The binder covers a patch of Helicobacter thiamine-phosphate synthase made of helix ends, neighboring loops and the start of the chain, where exposed backbone lies among charged and hydrophobic side chains. It is a 64-residue minibinder that presents two helices to this surface. All structures and binding effects here are computed, and none has been tested experimentally.

Target: MRDVKLQGLYGISDTRLTPHATLIKQLQMAIYGGLKIFQYRDKDSKDNEIAGLVGELQAICNENNVLFVLNDRYELAIKLGVSGLHLGRDEVSLLSNIRKSFGGIIGVSCYDSVGLAQSYEKVGVDYVAFGALFRSPTKENATPCPLSVLTKAKYELEIPICGIGGICVNNASSLQECDMIAVISSLWNLASPCNDIACIKDYEYITSNAKSLIAAWQSKGVQ

Starting binder: DIRRIRLKNSIFNLITAIRQYVDLAEAIRRSGGRDGSRRQYRRLRRLARRIYRYAYIILKLVLE

Predicted structure:
């Protein structure tokens, strides 16, 4: 039996694709599509500018049985008592200190290294992420992570694993070993041209994107 | 106030972790401990540690 909070489609916000003014509506549409984990990722705003929004996102996620994860901002995560915190390259050195003050779910980026993931598992990290799995125009310089890393990780780790990087409906079926698949543009972007302006403004395509990603992910692993 | 928000969220997270612990413990009991029981018991310990952390945070917030 896997941790039900750390299983499913994992959506990550982007300040261009999910601007503050529309993010809540976009999140609601993703939740209707079956989103299970949502990370708020904002590299630019100051904590005091977004504290209210983060509190609202946490509440929406609680109401819908979606795990809310705050990216990088461990002081704000502690202050608001958010459910999850994801640490990247710049914050991972603080892991043991953060854990003393933060009781929630901690996830860490491990790139292509199962050994790094094993070390984080030993110190009480709740999930690990491996990527970049597929090439992406927005992360052309990302270190590639072979799919064989996911197989090794599934065998050698007991904590949930999350795949990230270039995941879309065309490649999600190869990732059934992941407990979570993390997506950005394939969730939030319009997949094809749409002439219906009301459909675009209502963000109904996000619900469809989420459903398609989940369906592709759960399909048999055909090549 | 922010302390009340942290307390509310911490209580919600504690209840969620307790529910997960109970559900996993019951699943282990129903299986008679046959299906990967060492791994599932280690997972129970991880949930117990999460419960402990939230309980500790809640206690501190109430006593401040």
């Amino acid at each position: 039996m896997r941790d039900v909070k750390l299983q499913g489609l994992y959506g990550i916000s982007d300040t261009r694709l999910t601007p503050h003014a529309t993010l809540i509506k976009q999140l609601q549409m993703a939740i209707y599509g079956g989103l299970k984990i949502f990370q708020y990722r904002d590299k630019d705003s100051k904590d005091n500018e977004i504290a209210g929004l983060v509190g609202e996102l946490q509440a929406i996620c609680n109401e819908n049985n979606v795990l809310f994860v705050l990216n990088d901002r461990y002081e704000l995560a502690i202050k608001l008592g958010v459910s999850g915190l994801h640490l990247g390259r710049d914050e991972v050195s603080l892991l043991s200190n953060i854990r003393k003050s933060f009781g929630g779910i901690i996830g860490v980026s491990c790139y292509d290294s199962v050994g790094l993931a094993q070390s984080y598992e030993k110190v009480g990290v709740d999930y690990v992420a491996f990527g970049a799995l597929f090439r992406s125009p927005t992360k052309e310089n990302a270190t590639p992570c072979p799919l064989s890393v996911l197989t090794k990780a599934k065998y050698e780790l007991e904590i949930p694993i999350c795949g990230i990087g270039g995941i879309c409906v065309n490649n999600a079926s190869s990732l059934q070993e992941c407990d979570m698949i993390a997506v950005i543009s394939s969730l939030w972007n319009l997949a094809s041209p749409c002439n219906d302006i009301a459909c675009i403004k209502d963000y109904e395509y996000i619900t469809s994107n989420a459903k398609s990603l989940i369906a592709a992910w759960q399909s048999k692993g055909v090549q | 106030d922010i302390r009340r928000i942290r307390l509310k969220n911490s209580i919600f997270n504690l209840i969620t972790a307790i529910r997960q612990y109970v559900d996993l413990a019951e699943a282990i009991r129903r299986s008679g401990g046959r299906d990967g029981s060492r791994r599932q018991y280690r997972r129970l310990r991880r949930l117990a540690r999460r419960i402990y952390r939230y309980a500790y945070i809640i206690l501190k917030l109430v006593l401040e």

Each design is compared with the parent sequence, meaning the best one so far. Mutations are always in the binder.

## Design 1: F12Y/T16V

Following F12Y/T16V, the binder is predicted to bind the target more strongly. Both positions are on helix 1. F12 rests against target N62, and tyrosine keeps that contact while adding a hydrogen bond to the N62 backbone. T16 touches target K5, whereas V16 has no steady partner in this model. The new hydrogen bond is a plausible cause, though valine could contribute too. Both mutations enter the parent sequence.

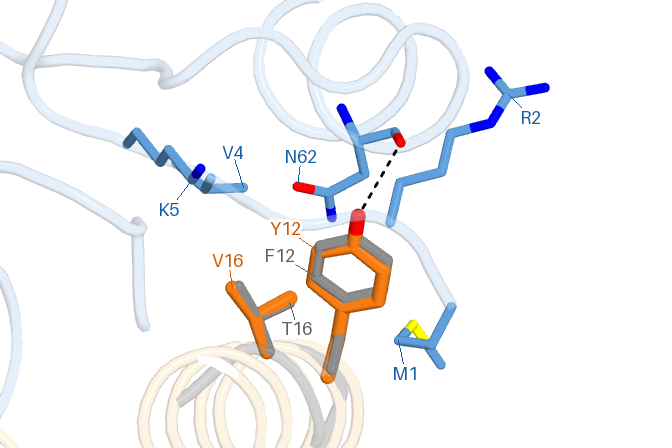
F12Y/T16V near target K5 and N62, with old side chains in gray, new ones in orange and target residues in blue. In every panel, a dashed line is a polar contact in that particular model; the text goes by what most predictions agree on, which may be fewer bonds.

## Design 2: R39N/R53E

With R39N/R53E, the binder appears to bind much less tightly in the model. On helix 2, N39 keeps the contact with target E158 and adds a hydrogen bond. Binder R53 lies near target R99, so reversing its charge looks reasonable. But arginine also donates a hydrogen bond to the target G103 backbone, which glutamate cannot do, and E53 only grazes target K100 and G103. The pose shifts, costing binder R6 and Y12 their bonds to the S101 and N62 backbones.

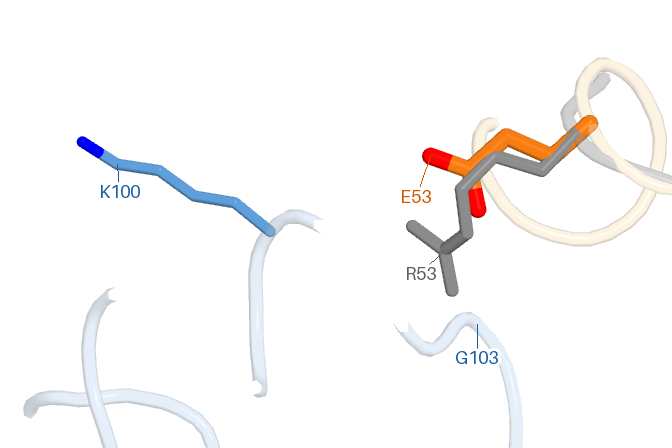
R53E near target K100 and G103, with the old binder laid onto the new pose.

## Design 3: I5A/I15W

I5A/I15W is expected to weaken binding greatly. Position 5 only brushes target L80 as either residue, and position 15 has no steady target contact before or after. The contacts don't explain the loss, though these size changes might disturb how helix 1 fits within the binder.

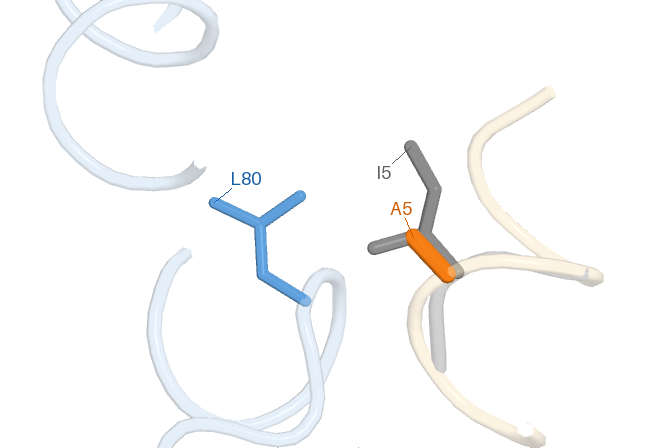
I5A beside target L80.

## Design 4: R6Y/R39E

If you make R6Y/R39E, predicted binding drops sharply. The binder can no longer be placed reliably, so any explanation rests on the old contacts. On helix 1, R6 lies along target I78, K79 and L80 and hydrogen-bonds to the I78 and S101 backbones, a reach that tyrosine is unlikely to reproduce. E39 would also put a negative charge beside target E158. Either could be responsible.

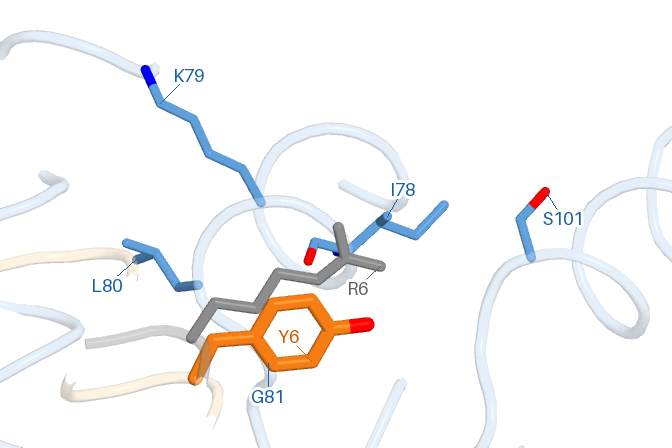
R6Y with target I78, K79, L80, G81 and S101.

## Design 5: S10T/D23E

Following S10T/D23E, modeled binding is stronger. Both are conservative changes on helix 1. Position 10 skims target G81 before and after, and neither residue at 23 holds a steady contact. The interface offers no clear explanation, although glutamate generally suits a helix better than aspartate does. Both mutations join the parent sequence.

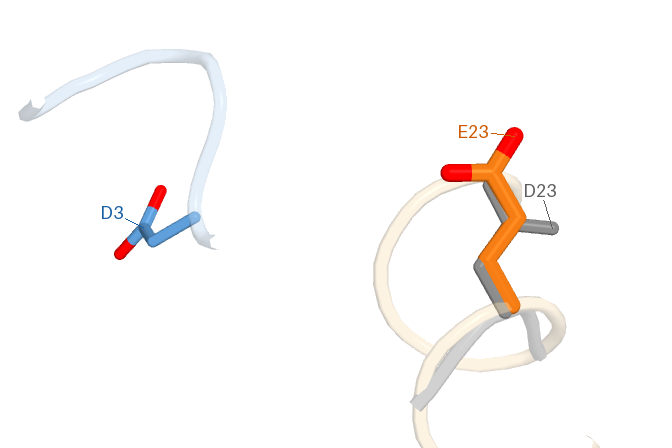
D23E near target D3.

## Design 6: R6I/R53T

With R6I/R53T, the modeled binder appears to hold the target far less tightly. I6 touches only target L80 and T53 only G103, and the backbone hydrogen bonds of both arginines are gone. Binder Y54 gains a bond to the G103 backbone, but binder R46 loses its salt bridge to target E158, and binder I57 leaves target F102. Short, branched side chains probably cannot replace the arginines' reach.

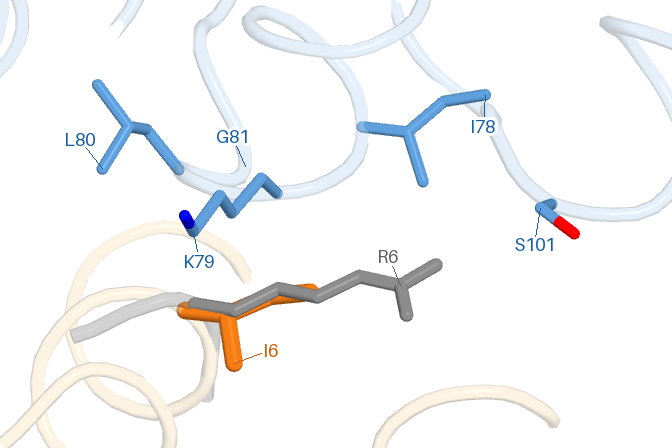
R6I with target I78, K79, L80, G81 and S101.

## Design 7: R39N/I57Y

R39N/I57Y is expected to weaken binding substantially. This time N39 loses steady contact with the target. Further along helix 2, Y57 trades isoleucine's hydrophobic contact with target F102 for contacts with S101 and G103, including a hydrogen bond to the S101 backbone. Binder R6 loses its own bond there, suggesting competition. Binder R53 gains a salt bridge to target D126, but the R46 bridge to E158 disappears.

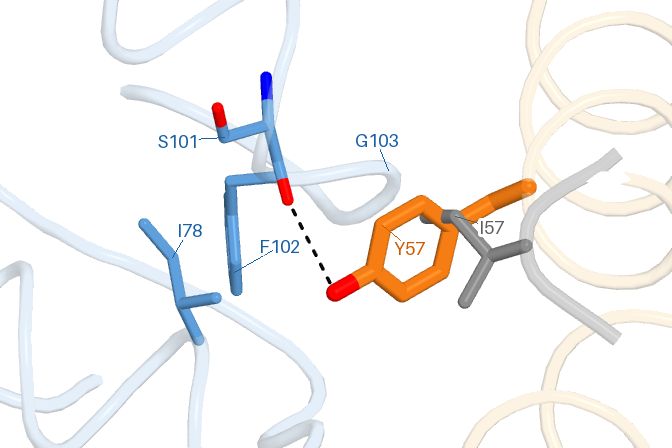
I57Y among target I78, S101, F102 and G103.

## Design 8: N9E/L24Q

If you make N9E/L24Q, computed binding falls steeply, and no dependable bound arrangement emerges. In the parent sequence, N9 on helix 1 hydrogen-bonds to the target L80 backbone and sits against G81, while L24 has no steady target contact. Glutamate is longer and lacks asparagine's donor group, so N9E is the likelier cause, though L24Q could affect the binder's fold.

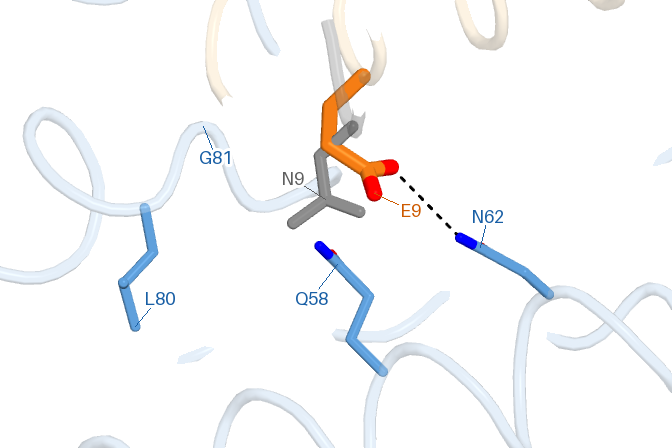
N9E near target Q58, N62, L80 and G81.

## Design 9: I2P/R42V

Following I2P/R42V, the binder is predicted to bind about as strongly as before. Proline, often tolerated at the start of a helix, keeps the contact with target K79. V42 on helix 2 still touches target E158 but cannot form a salt bridge, and binder R46 loses its bridge too. Binder R38 picks one up with E158, and binder R39 bonds to the target K154 backbone, which may compensate. The parent sequence stays as it is.

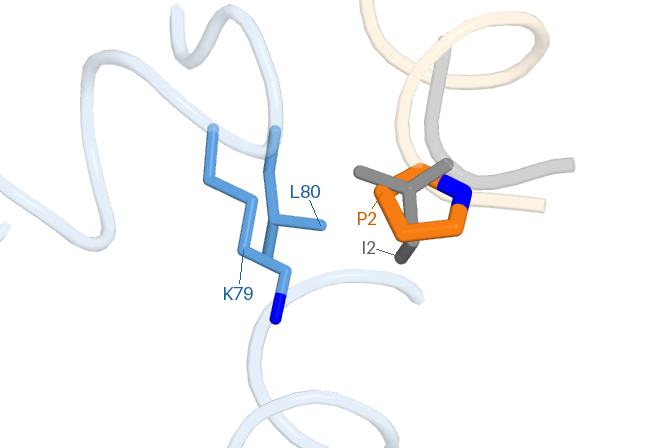
I2P beside target K79 and L80.

## Design 10: N13E/Q20W

With N13E/Q20W, the binder appears to bind less tightly in the model. On helix 1, N13 hydrogen-bonds to target S83 and the G81 backbone. E13 keeps the S83 bond and gains a salt bridge to target K5, but loses the backbone bond. W20 extends glutamine's contact with K5 to V4, and binder R43 engages target M1 and R2. These additions may not repay the cost of placing a carboxylate where an amide met the backbone.

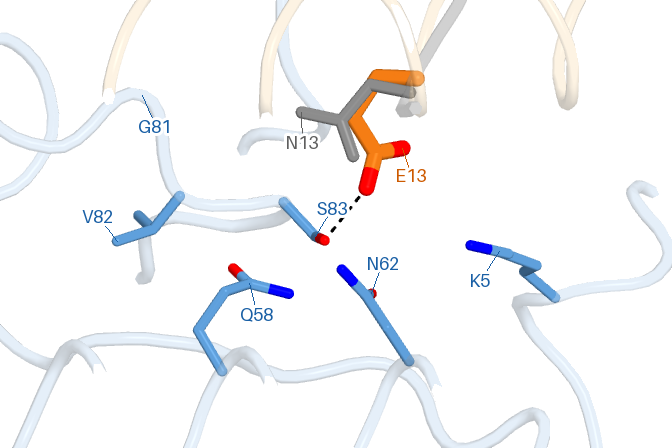
N13E among target K5, G81, V82 and S83.

## Design 11: Y12H/R39Q

Y12H/R39Q is expected to leave binding roughly as is. Histidine still lies against target N62 and hydrogen-bonds to it, though no longer through the target's backbone. Q39 preserves the contact with target E158, suggesting that this position need not be positively charged. Neither mutation is carried forward.

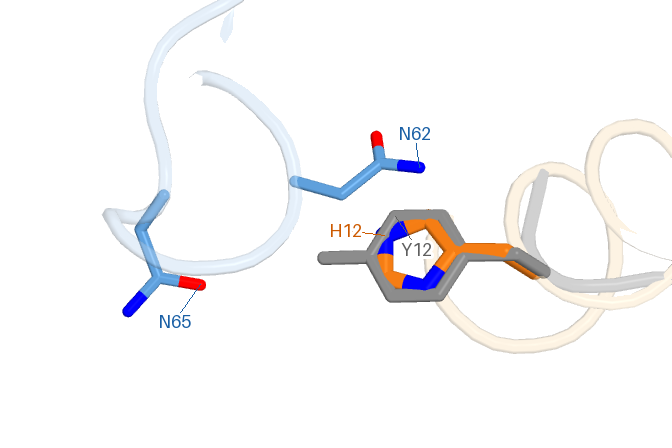
Y12H beside target N62 and N65.

## Design 12: I5L/R50H

If you make I5L/R50H, predicted binding goes down. Leucine, like isoleucine, makes only glancing contact with target L80. On helix 2, R50 rests on target I105 and forms a salt bridge with D126. H50 touches G104 and I105 and hydrogen-bonds to D126 and the G103 backbone, but a mostly neutral histidine probably cannot replace the charge pair. Binder R53 also loses its G103 bond, and R46 its E158 bridge.

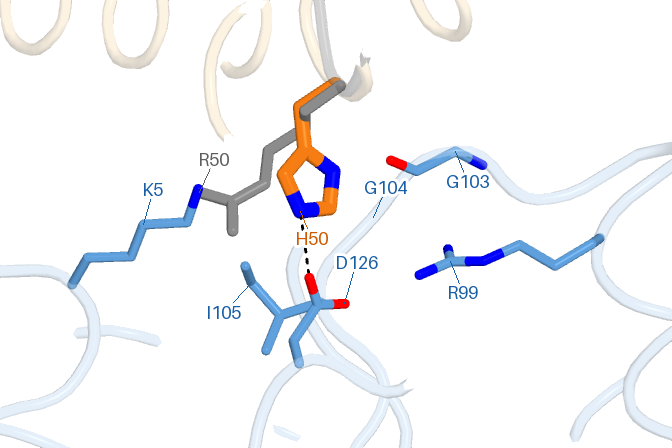
R50H among target G103, G104, I105 and D126.

## Design 13: R6S/I28F

Following R6S/I28F, the binder is predicted to bind more weakly. Serine retains only the contact with target L80, giving up the bonds to the I78 and S101 backbones. Position 28 has no steady target contact as either residue, and binder I57 loses touch with target F102. The missing arginine is the more direct explanation.

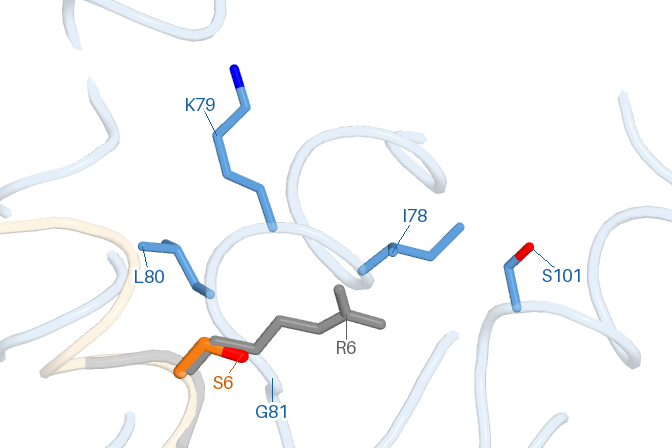
R6S with target I78, K79, L80, G81 and S101.

## Design 14: R6S/Y12F

With R6S/Y12F, modeled binding appears less tight. S6 again reaches only target L80. F12 stays against target N62 but, lacking the hydroxyl, loses the backbone hydrogen bond. Getting a similar result with a different partner mutation points toward R6S, without showing how much the hydroxyl is worth.

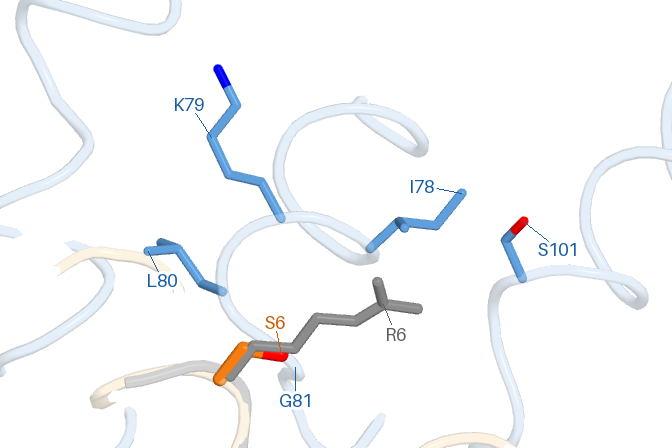
R6S near target I78, L80 and S101.

## Design 15: R6V/R46K

R6V/R46K is expected to weaken binding severely. V6 contacts only target L80. On helix 2, R46 bridges to target E158 and lies against I159, whereas K46 merely grazes E121 and I159. Binder R50 also slips off target I105, while binder Q20 gains a hydrogen bond to target D3. Lysine preserves the charge, but apparently not the geometry that arginine supplies.

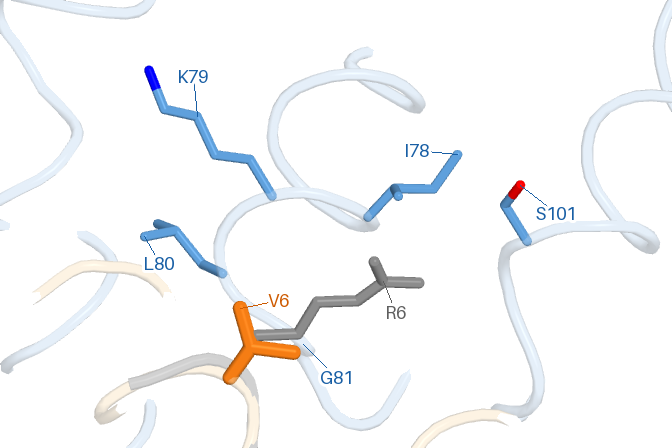
R6V with target I78, K79, L80, G81 and S101.

## Design 16: R6N/Y54M

If you make R6N/Y54M, computed binding goes down a long way. N6 hydrogen-bonds to the target I78 and K79 backbones and touches K79 and L80, but misses S101. On helix 2, Y54 covers target G103 and G104, while M54 touches only G103, and binder R53 loses its hold on G103. A flat ring may suit this glycine stretch better and help position its neighbor.

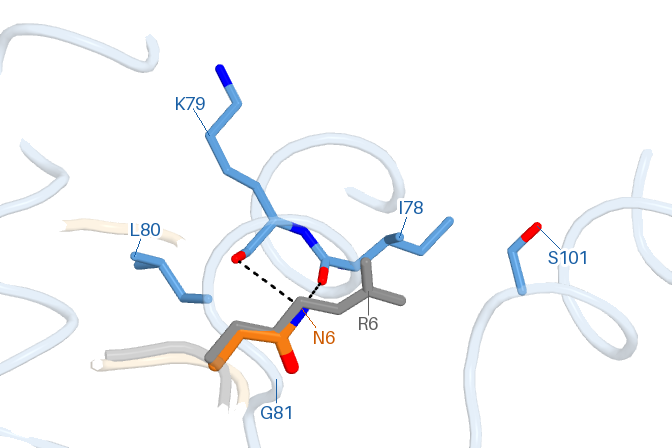
R6N with target I78, K79, L80, G81 and S101.

## Design 17: V16Y/R50E

Following V16Y/R50E, predicted binding is much weaker. V16, which touches target K5 in the current parent sequence, gives way to a tyrosine that bonds to the target R2 and V4 backbones. E50 loses the D126 salt bridge and only skims G103 and I105. Binder N13 loses its bond to target S83, binder R39 and R46 lose their links to E158, and R39 ends up near the like-charged target K154. Repulsion between E50 and D126 is a plausible cause, though the bulky tyrosine may share the blame.

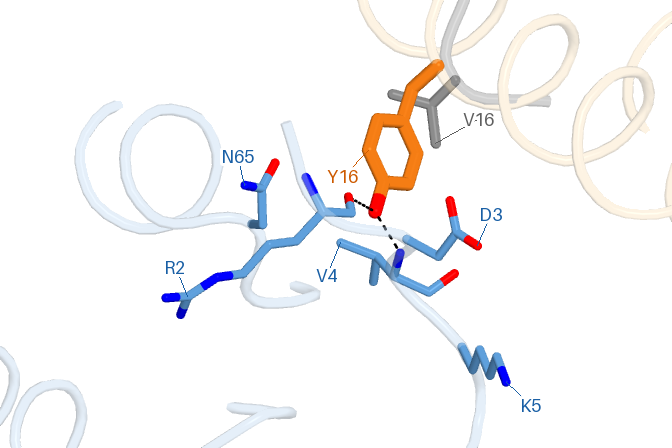
V16Y near target R2, D3, V4 and K5.

## What this target wants

The best sequence is design 5, which carries S10T/F12Y/T16V/D23E. It has a confidently modeled interface and is predicted to bind far better than the starting binder.

Final binder: DIRRIRLKNTIYNLIVAIRQYVELAEAIRRSGGRDGSRRQYRRLRRLARRIYRYAYIILKLVLE

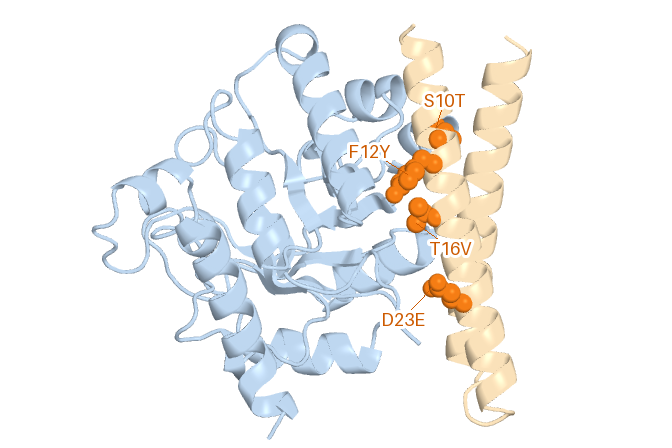
The final complex, with the target in pale blue, the binder in pale orange and side chains that differ from the start as orange spheres.

Mutations came in pairs, so individual preferences are inferences. On helix 1, the predictions favor hydrogen-bond donors that reach exposed target backbone: R6 for I78 and S101, N9 for L80, and N13 for G81. Every design replacing R6 fares worse. They also favor a polar aromatic at 12 against target N62, with tyrosine retained and histidine apparently tolerated.

On helix 2, they favor arginines at 46 and 50 for target E158 and D126, and R53 for the G103 backbone despite nearby R99. Aromatic Y54 covers the target's glycines, and hydrophobic I57 meets F102. Binder positions 2, 39 and 42 look more flexible, although both designs with N39 fare poorly.

The predictions argue against shortening R6, R46, R50 or R53, and against glutamate at binder positions 9, 13, 39, 50 or 53. Be wary, too, of gaining a new contact at the expense of an existing backbone hydrogen bond.